Editing a nanobody against a glutaredoxin family protein

The target is a glutaredoxin family protein from Gammaproteobacteria: MTRRVAKLYVTDDCSLCDIALDMLIRSKVMSGVVLTTVDVALDDDLFTTYGDLIPVLAYAGNTMNWPFTMTDIESFIAQSEKRS

The starting nanobody, numbered sequentially rather than by an antibody scheme: EVQLVESGGGLVQPGGSLRLSCTASGMISNINAMGWYRQAPGNQRELAATIFIGGIKVYADSVKGRFTISRDKNTVYLQMNSLKPEDTAVYYCHLIQIITEDYADEYWGQGTQVTVSS

The predicted pose of the binder on its target:
Amino acid sequence: MTRRVAKLYVTDDCSLCDIALDMLIRSKVMSGVVLTTVDVALDDDLFTTYGDLIPVLAYAGNTMNWPFTMTDIESFIAQSEKRS
Amino acid sequence: EVQLVESGGGLVQPGGSLRLSCTASGMISNINAMGWYRQAPGNQRELAATIFIGGIKVYADSVKGRFTISRDKNTVYLQMNSLKPEDTAVYYCHLIQIITEDYADEYWGQGTQVTVSS
Repeated sequence: MTRRVAKLYVTDDCSLCDIALDMLIRSKVMSGVVLTTVDVALDDDLFTTYGDLIPVLAYAGNTMNWPFTMTDIESFIAQSEKRS
Repeated sequence: EVQLVESGGGLVQPGGSLRLSCTASGMISNINAMGWYRQAPGNQRELAATIFIGGIKVYADSVKGRFTISRDKNTVYLQMNSLKPEDTAVYYCHLIQIITEDYADEYWGQGTQVTVSS
């Protein structure tokens, strides 16, 4: 089934990224959206853009930097869907 | 267009071990995540473990330290040690394949039964 993608920009060995992934996987607002990860260390442009900001959530052309809460995730997804 | 075939389920005593395997075949291109969800009778399907591209792993709190997920190309494995009766469930293979920057395909296996009982 084809689904809209939310991306989490991460690196290996990132404890904050693990926390963010766990929050996102458990979030009910992610229903109908699939979560993927993008390792910024594998791409110089991504590393320059996001390397100091990770974990970064991207959806529908928008981004949200850490820190964020479950409420922040819900608001971000809802706002991004309205603009898309 | 992608088929997932699980194996390795069965009956085991508490404290025992099982190793689940799931192989993806068909129109494989850009797998971002493979993993396992489980569903006990009367419950909702819940995450057990997922491995993302780059080797990043997420586990349910209830299985951390006992389950180990790994991936080799189109095959994902779940090594399940120190099994408890509460691990009894149907285990479903899960796959996410990137189509575009904004869209992915999600696939589910048929499930394999794991039963932990004395």

All structures and outcomes here are computed predictions, not measurements.

With binder phenylalanine 52 to asparagine, aspartate 102 to tyrosine and alanine 104 to tyrosine, the interface is predicted to be far less stable than at the start. Phe52 covered target Leu21, Ile25 and Leu35 through Thr37, while the other two paired backbones with target Val5 and Arg3. The candidate cannot be placed reliably, so either patch could be responsible.

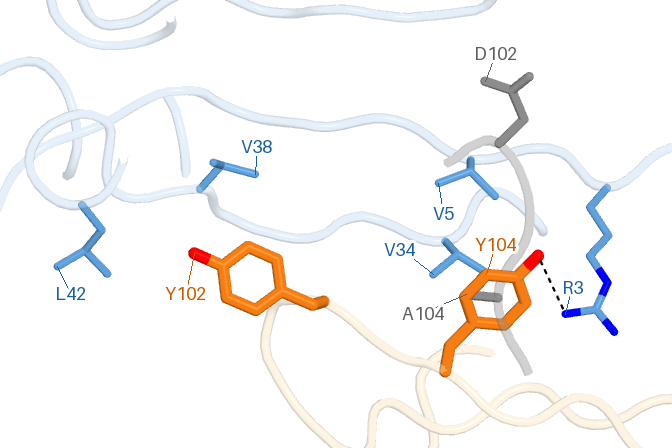
Alanine 104 and aspartate 102 to tyrosine near target Arg3 and Val5, with old side chains gray, new ones orange and target residues blue. Here and below, any dashes link polar atoms that lie close in one sampled model; the description keeps to bonds found in a majority of the models.

Against the starting design, asparagine 32 to serine with aspartate 105 to valine gives weaker predicted binding. Binder Asn32 hydrogen-bonded to the backbone of target Thr37, and Asp105 to target Thr2. Both bonds may be lost, though the new arrangement is uncertain.

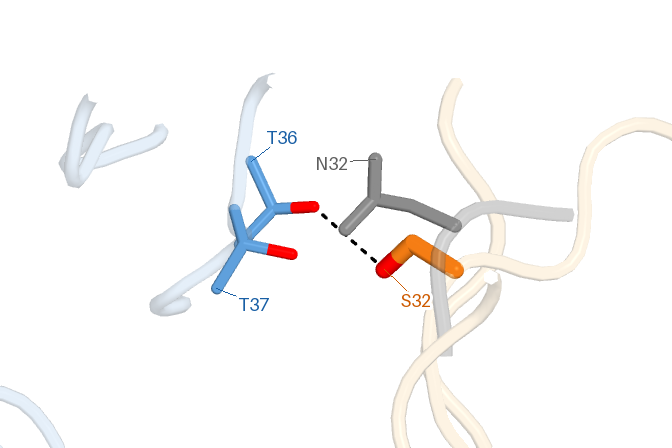
Asparagine 32 to serine beside target Thr36 and Thr37.

Carrying asparagine 32 to aspartate and isoleucine 56 to methionine, the binder roughly matches the start in predicted strength. Asp32 hydrogen-bonds to target Thr36 instead of Thr37, and Met56 reaches target Cys17 and Asp18 as well as Val10 and Leu21. The wider reach brings no net gain, and neither edit is kept.

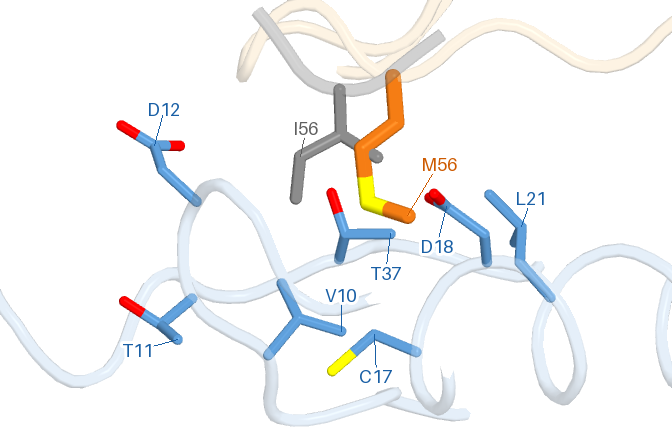
Isoleucine 56 to methionine among target Val10, Cys17, Asp18 and Leu21.

Grafting glycine 54 to valine, isoleucine 96 to methionine and tyrosine 103 to aspartate onto the start greatly loosens its predicted grip. Ile96 rested on target Val34, and Tyr103 on target Thr2 and Arg4. Losing the ring is a plausible cost, but there is no dependable structure to check.

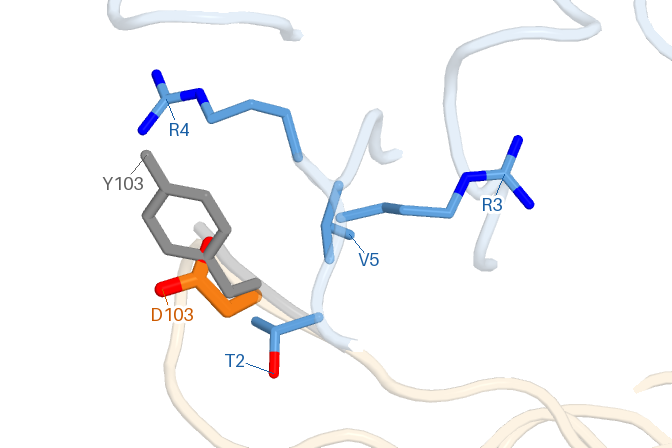
Tyrosine 103 to aspartate beside target Thr2 through Val5.

Introducing isoleucine 53 to valine, glutamate 101 to threonine and tyrosine 103 to arginine lowers predicted affinity. Glu101's salt bridge to target Lys7 goes, and Arg103 would bring positive charge near target Arg4. Repulsion is only a guess, since the binding geometry is unresolved.

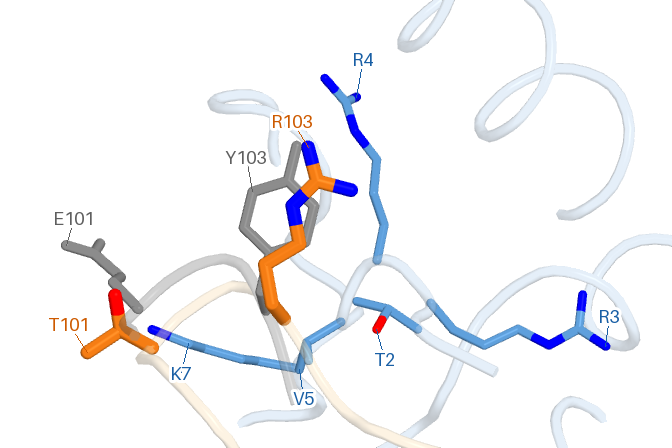
Tyrosine 103 to arginine and glutamate 101 to threonine near target Arg4 and Lys7.

After phenylalanine 52 to tyrosine and isoleucine 56 to methionine, the modelled interface is far more stable, making this the best design so far. Tyr52 keeps the old ring's contacts except target Leu35, Met56 again reaches target Cys17 and Asp18, and binder Thr50 meets target Ile25. Methionine brought no gain alongside Asp32, so the benefit may depend on the combination.

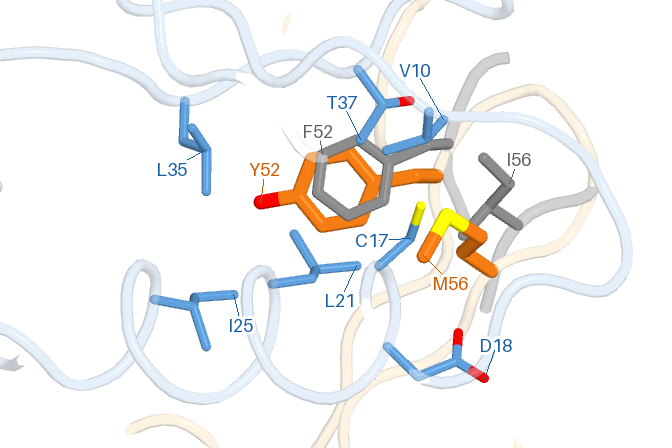
Phenylalanine 52 to tyrosine and isoleucine 56 to methionine near target Cys17, Leu21 and Ile25.

Compared with that design, methionine 56 to phenylalanine with tyrosine 59 to aspartate is predicted to bind more weakly. Phe56 touches target Val10 and Thr11 but leaves Cys17, Asp18 and Leu21, while binder position 59 retains its backbone hydrogen bond to target Arg26. A flexible methionine probably follows the helix surface better than a rigid ring.

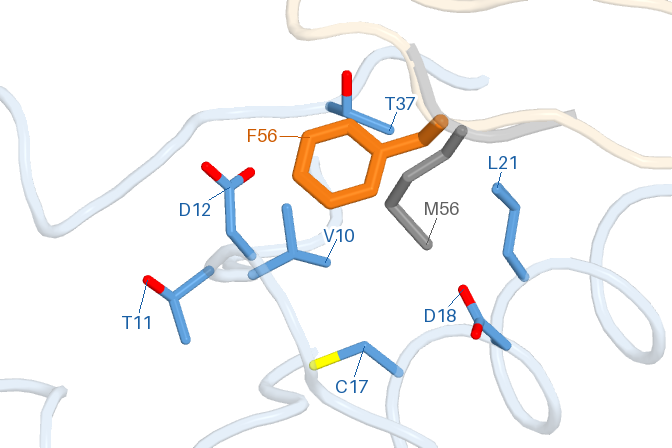
Methionine 56 to phenylalanine near target Val10, Thr11 and Leu21.

With asparagine 32 to aspartate, valine 58 to glycine and glutamate 101 to threonine, the binder forms a stronger predicted interaction, and all three edits go forward. Asp32 and Thr101 make backbone hydrogen bonds to target Thr36 and Lys7. Gly58 gives up most of valine's helix packing, while binder Lys64 gains a salt bridge to target Asp22. The binder may be settling differently, though no single edit can take the credit.

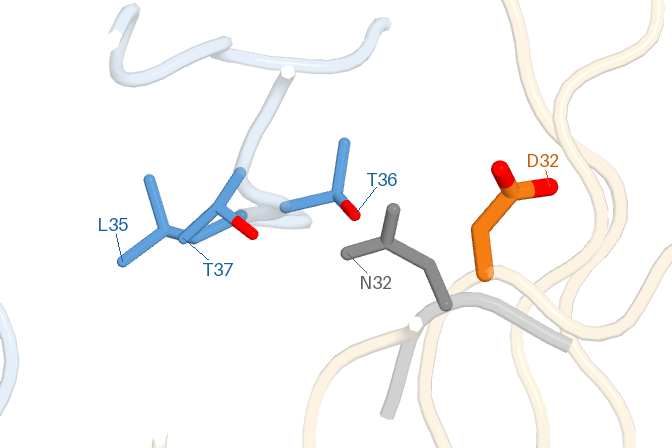
Asparagine 32 to aspartate beside target Leu35, Thr36 and Thr37.

Adding isoleucine 99 to leucine and tyrosine 103 to glutamine to the best design so far loosens its modelled grip. Position 99 only grazes target Thr2 either way. Tyr103 lay across target Thr2, Arg3 and Arg4, hydrogen-bonding to the last, whereas glutamine reaches only Thr2, which is the likelier cost.

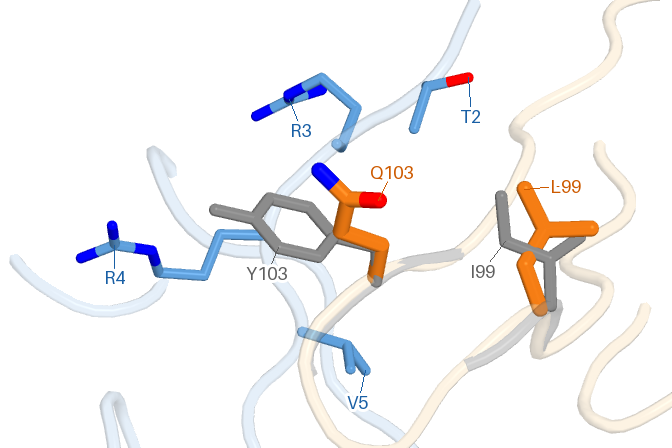
Tyrosine 103 to glutamine and isoleucine 99 to leucine beside target Thr2 through Val5.

Introducing tyrosine 52 to phenylalanine, glycine 58 to valine and tyrosine 103 to tryptophan sharply lowers expected affinity. Val58 regains target Leu21 and Ile25, and Trp103 covers the same residues as tyrosine. However, the hydrogen bonds from binder positions 103 and 32 to target Arg4 and Thr36 disappear, and the added packing apparently cannot compensate.

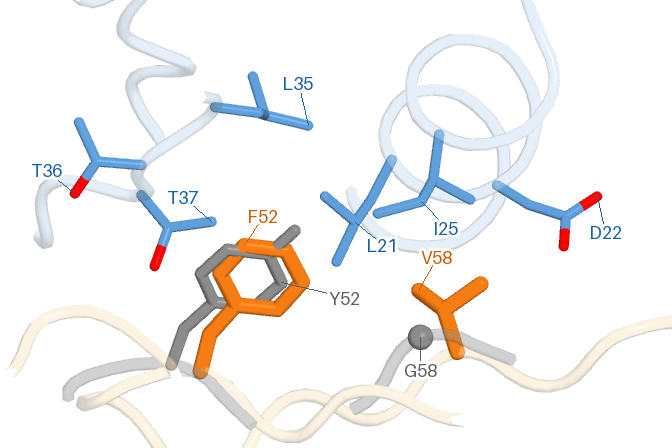
Tyrosine 52 to phenylalanine and glycine 58 to valine near target Leu21 and Ile25.

The interface after alanine 104 to lysine and glutamate 106 to arginine is predicted to be much less stable. The original residues paired backbones with target Arg3 and Met1, and Glu106 also formed a salt bridge with that arginine. No trustworthy complex emerges, but two positive charges beside target Arg3 would probably repel it.

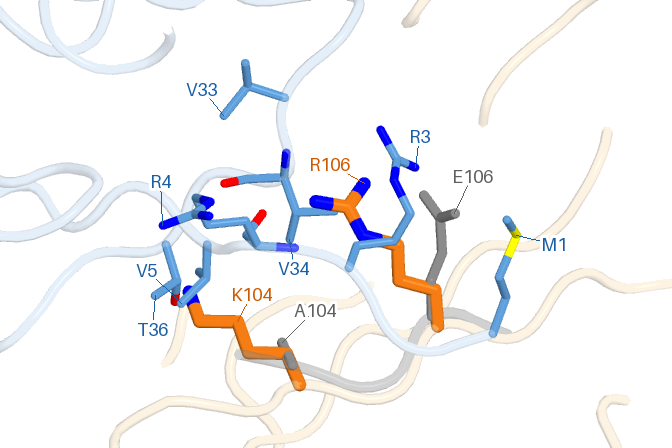
Alanine 104 to lysine and glutamate 106 to arginine, overlaid on the earlier design's pose near target Met1 and Arg3.

Against the best design so far, threonine 101 to glutamine with alanine 104 to valine is computed to bind far more weakly. Both positions keep their backbone bonds, and Val104 even adds contact with target Val34. Yet binder Glu106 loses its backbone pairing with target Met1, suggesting that the branched side chain disturbs the paired strands.

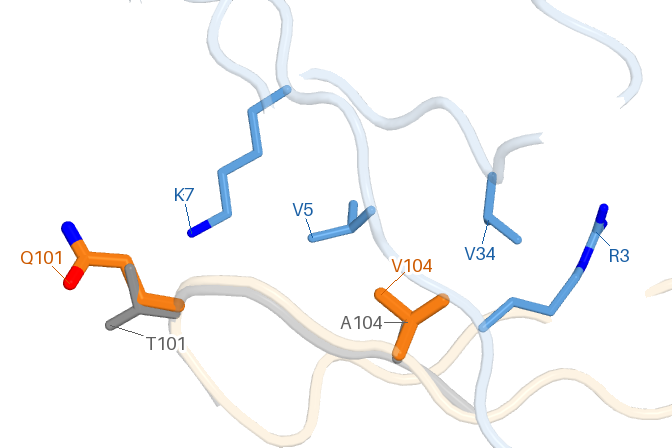
Alanine 104 to valine and threonine 101 to glutamine near target Val5, Lys7 and Val34.

Carrying aspartate 32 to proline and tyrosine 103 to isoleucine, the binder makes a much weaker predicted interaction. Proline, which has no amide hydrogen, loses the backbone bond to target Thr36, and Ile103 merely brushes target Thr2 through Val5. A new salt bridge from binder Asp102 to target Lys7 seems insufficient to offset this.

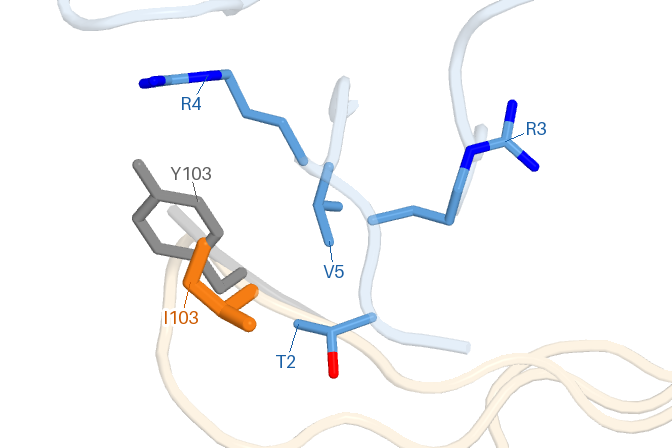
Tyrosine 103 to isoleucine beside target Thr2 through Val5.

Grafting on isoleucine 53 to threonine and isoleucine 96 to valine leaves the predicted grip about the same, and neither is kept. Position 53 goes from marginal contact with target Thr37 to nothing persistent. Val96 still sits against target Val34, so a smaller hydrophobic side chain appears sufficient.

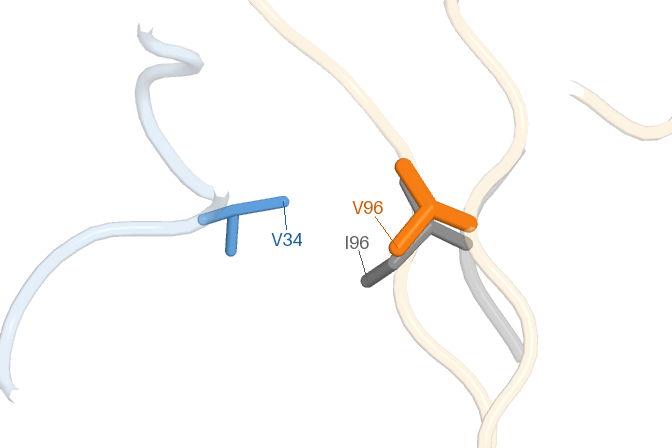
Isoleucine 96 to valine beside target Val34.

Introducing glycine 58 to isoleucine, isoleucine 96 to asparagine and aspartate 102 to lysine greatly reduces predicted affinity. Asn96 would offer target Val34 a polar partner, Ile58 adds bulk near target Ile25, and Lys102 reverses a charge where the backbone paired with target Val5. With the binder's placement uncertain, any of these could matter.

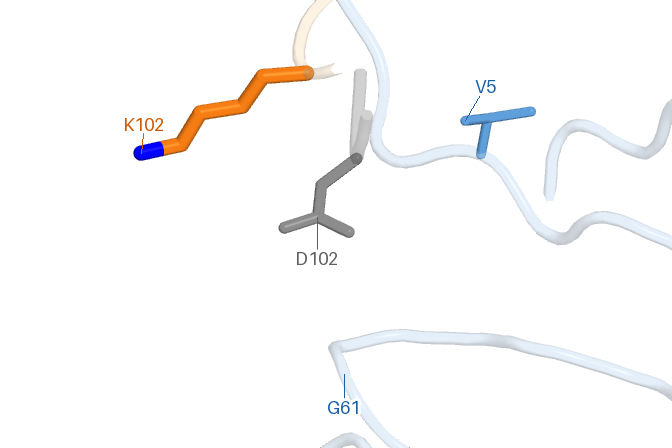
Aspartate 102 to lysine, overlaid on the earlier design's pose near target Val5 and Gly61.

After tyrosine 52 to phenylalanine, threonine 100 to serine and threonine 101 to glutamate, the modelled interface is about as stable as before, and the edits are dropped. Phe52 covers the same patch plus target Leu35, Ser100 stays peripheral, and Glu101 keeps the backbone bond to target Lys7. Tyr52's hydroxyl looks dispensable in this setting.

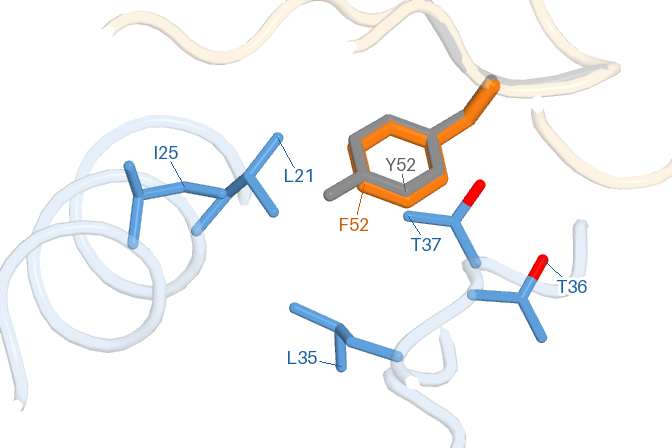
Tyrosine 52 to phenylalanine near target Leu21, Leu35 and Thr37.

Set against the best design so far, threonine 50 to isoleucine with isoleucine 98 to valine is roughly equivalent in predicted binding and is not retained. Position 50 still only skims target Ile25, and Val98 preserves contact with target Thr36. Binder Asp32 loses its backbone bond, so that bond may not be essential.

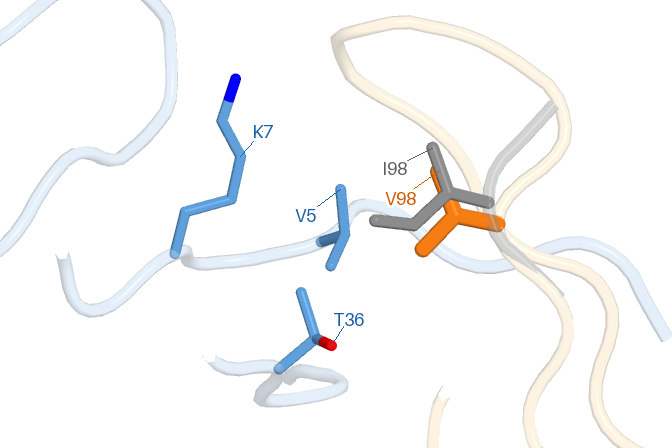
Isoleucine 98 to valine near target Val5, Lys7 and Thr36.

Carrying isoleucine 53 to threonine and glycine 54 to leucine, the binder forms a stronger predicted interaction, and both edits stay. Leu54 lies against target Thr11, Asp12 and Asp39, where glycine made no lasting contact. Thr53 meets target Thr37 and Val38, with a backbone hydrogen bond to the former. Threonine made no such contacts when tried beside glycine, so leucine may help seat the loop.

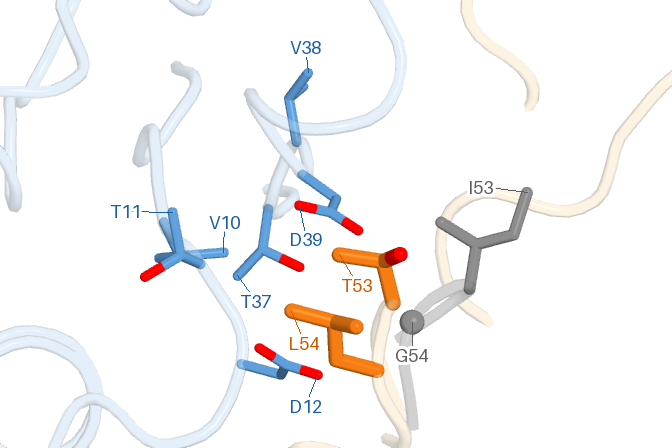
Isoleucine 53 to threonine and glycine 54 to leucine near target Thr11, Asp12, Thr37 and Asp39.

Grafting aspartate 32 to glutamate and isoleucine 96 to arginine onto that design greatly loosens its predicted grip. Asp32 fitted against target Thr36, and Ile96 against target Val34. A long, charged arginine probably suits that valine poorly, though the complex is too uncertain to interpret and glutamate may contribute.

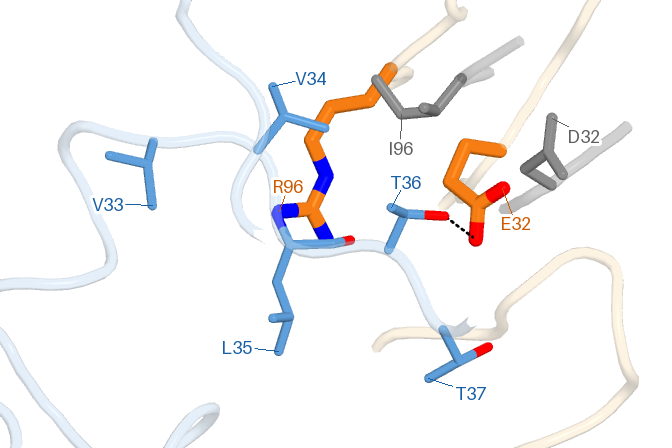
Aspartate 32 to glutamate and isoleucine 96 to arginine near target Val34 and Thr36.

The best design overall, predicted to bind far better than the start, carries Asp32, Tyr52, Thr53, Leu54, Met56, Gly58 and Thr101: EVQLVESGGGLVQPGGSLRLSCTASGMISNIDAMGWYRQAPGNQRELAATIYTLGMKGYADSVKGRFTISRDKNTVYLQMNSLKPEDTAVYYCHLIQIITTDYADEYWGQGTQVTVSS

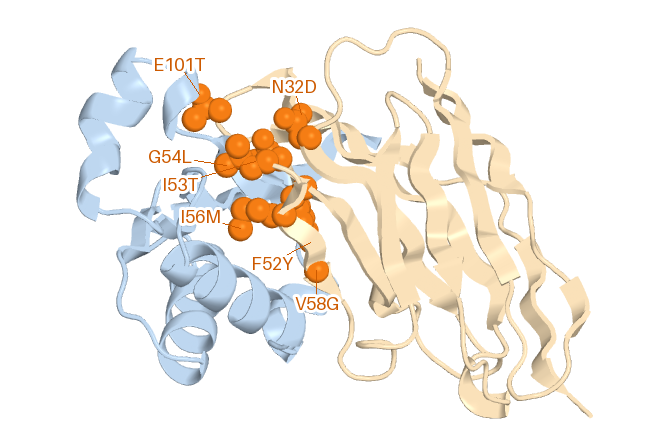
The final complex, with the target pale blue, the binder pale orange and side chains that differ from the start as orange spheres.

The predictions favor a binder whose CDR3 pairs with the target's first strand, using the backbones of positions 102, 104 and 106 against target Val5, Arg3 and Met1. They favor tyrosine at 103, a small alanine at 104 and glutamate at 106 facing target Arg3. Binder positions 96 and 98 suit isoleucine or valine against target Val34 and Thr36.

In CDR2, the favored set is an aromatic ring at 52 spanning target Leu21 and Thr37, threonine and leucine together at 53 and 54, and a flexible methionine at 56 reaching the helix. Binder Asp32, Gly58 and Thr101 help as a group, although glutamate also appears acceptable at 101. The changes to avoid, each seen only alongside other edits, are replacing binder Tyr103, enlarging Ala104, making position 96 polar or charged, and adding positive charge along the target's already basic first strand.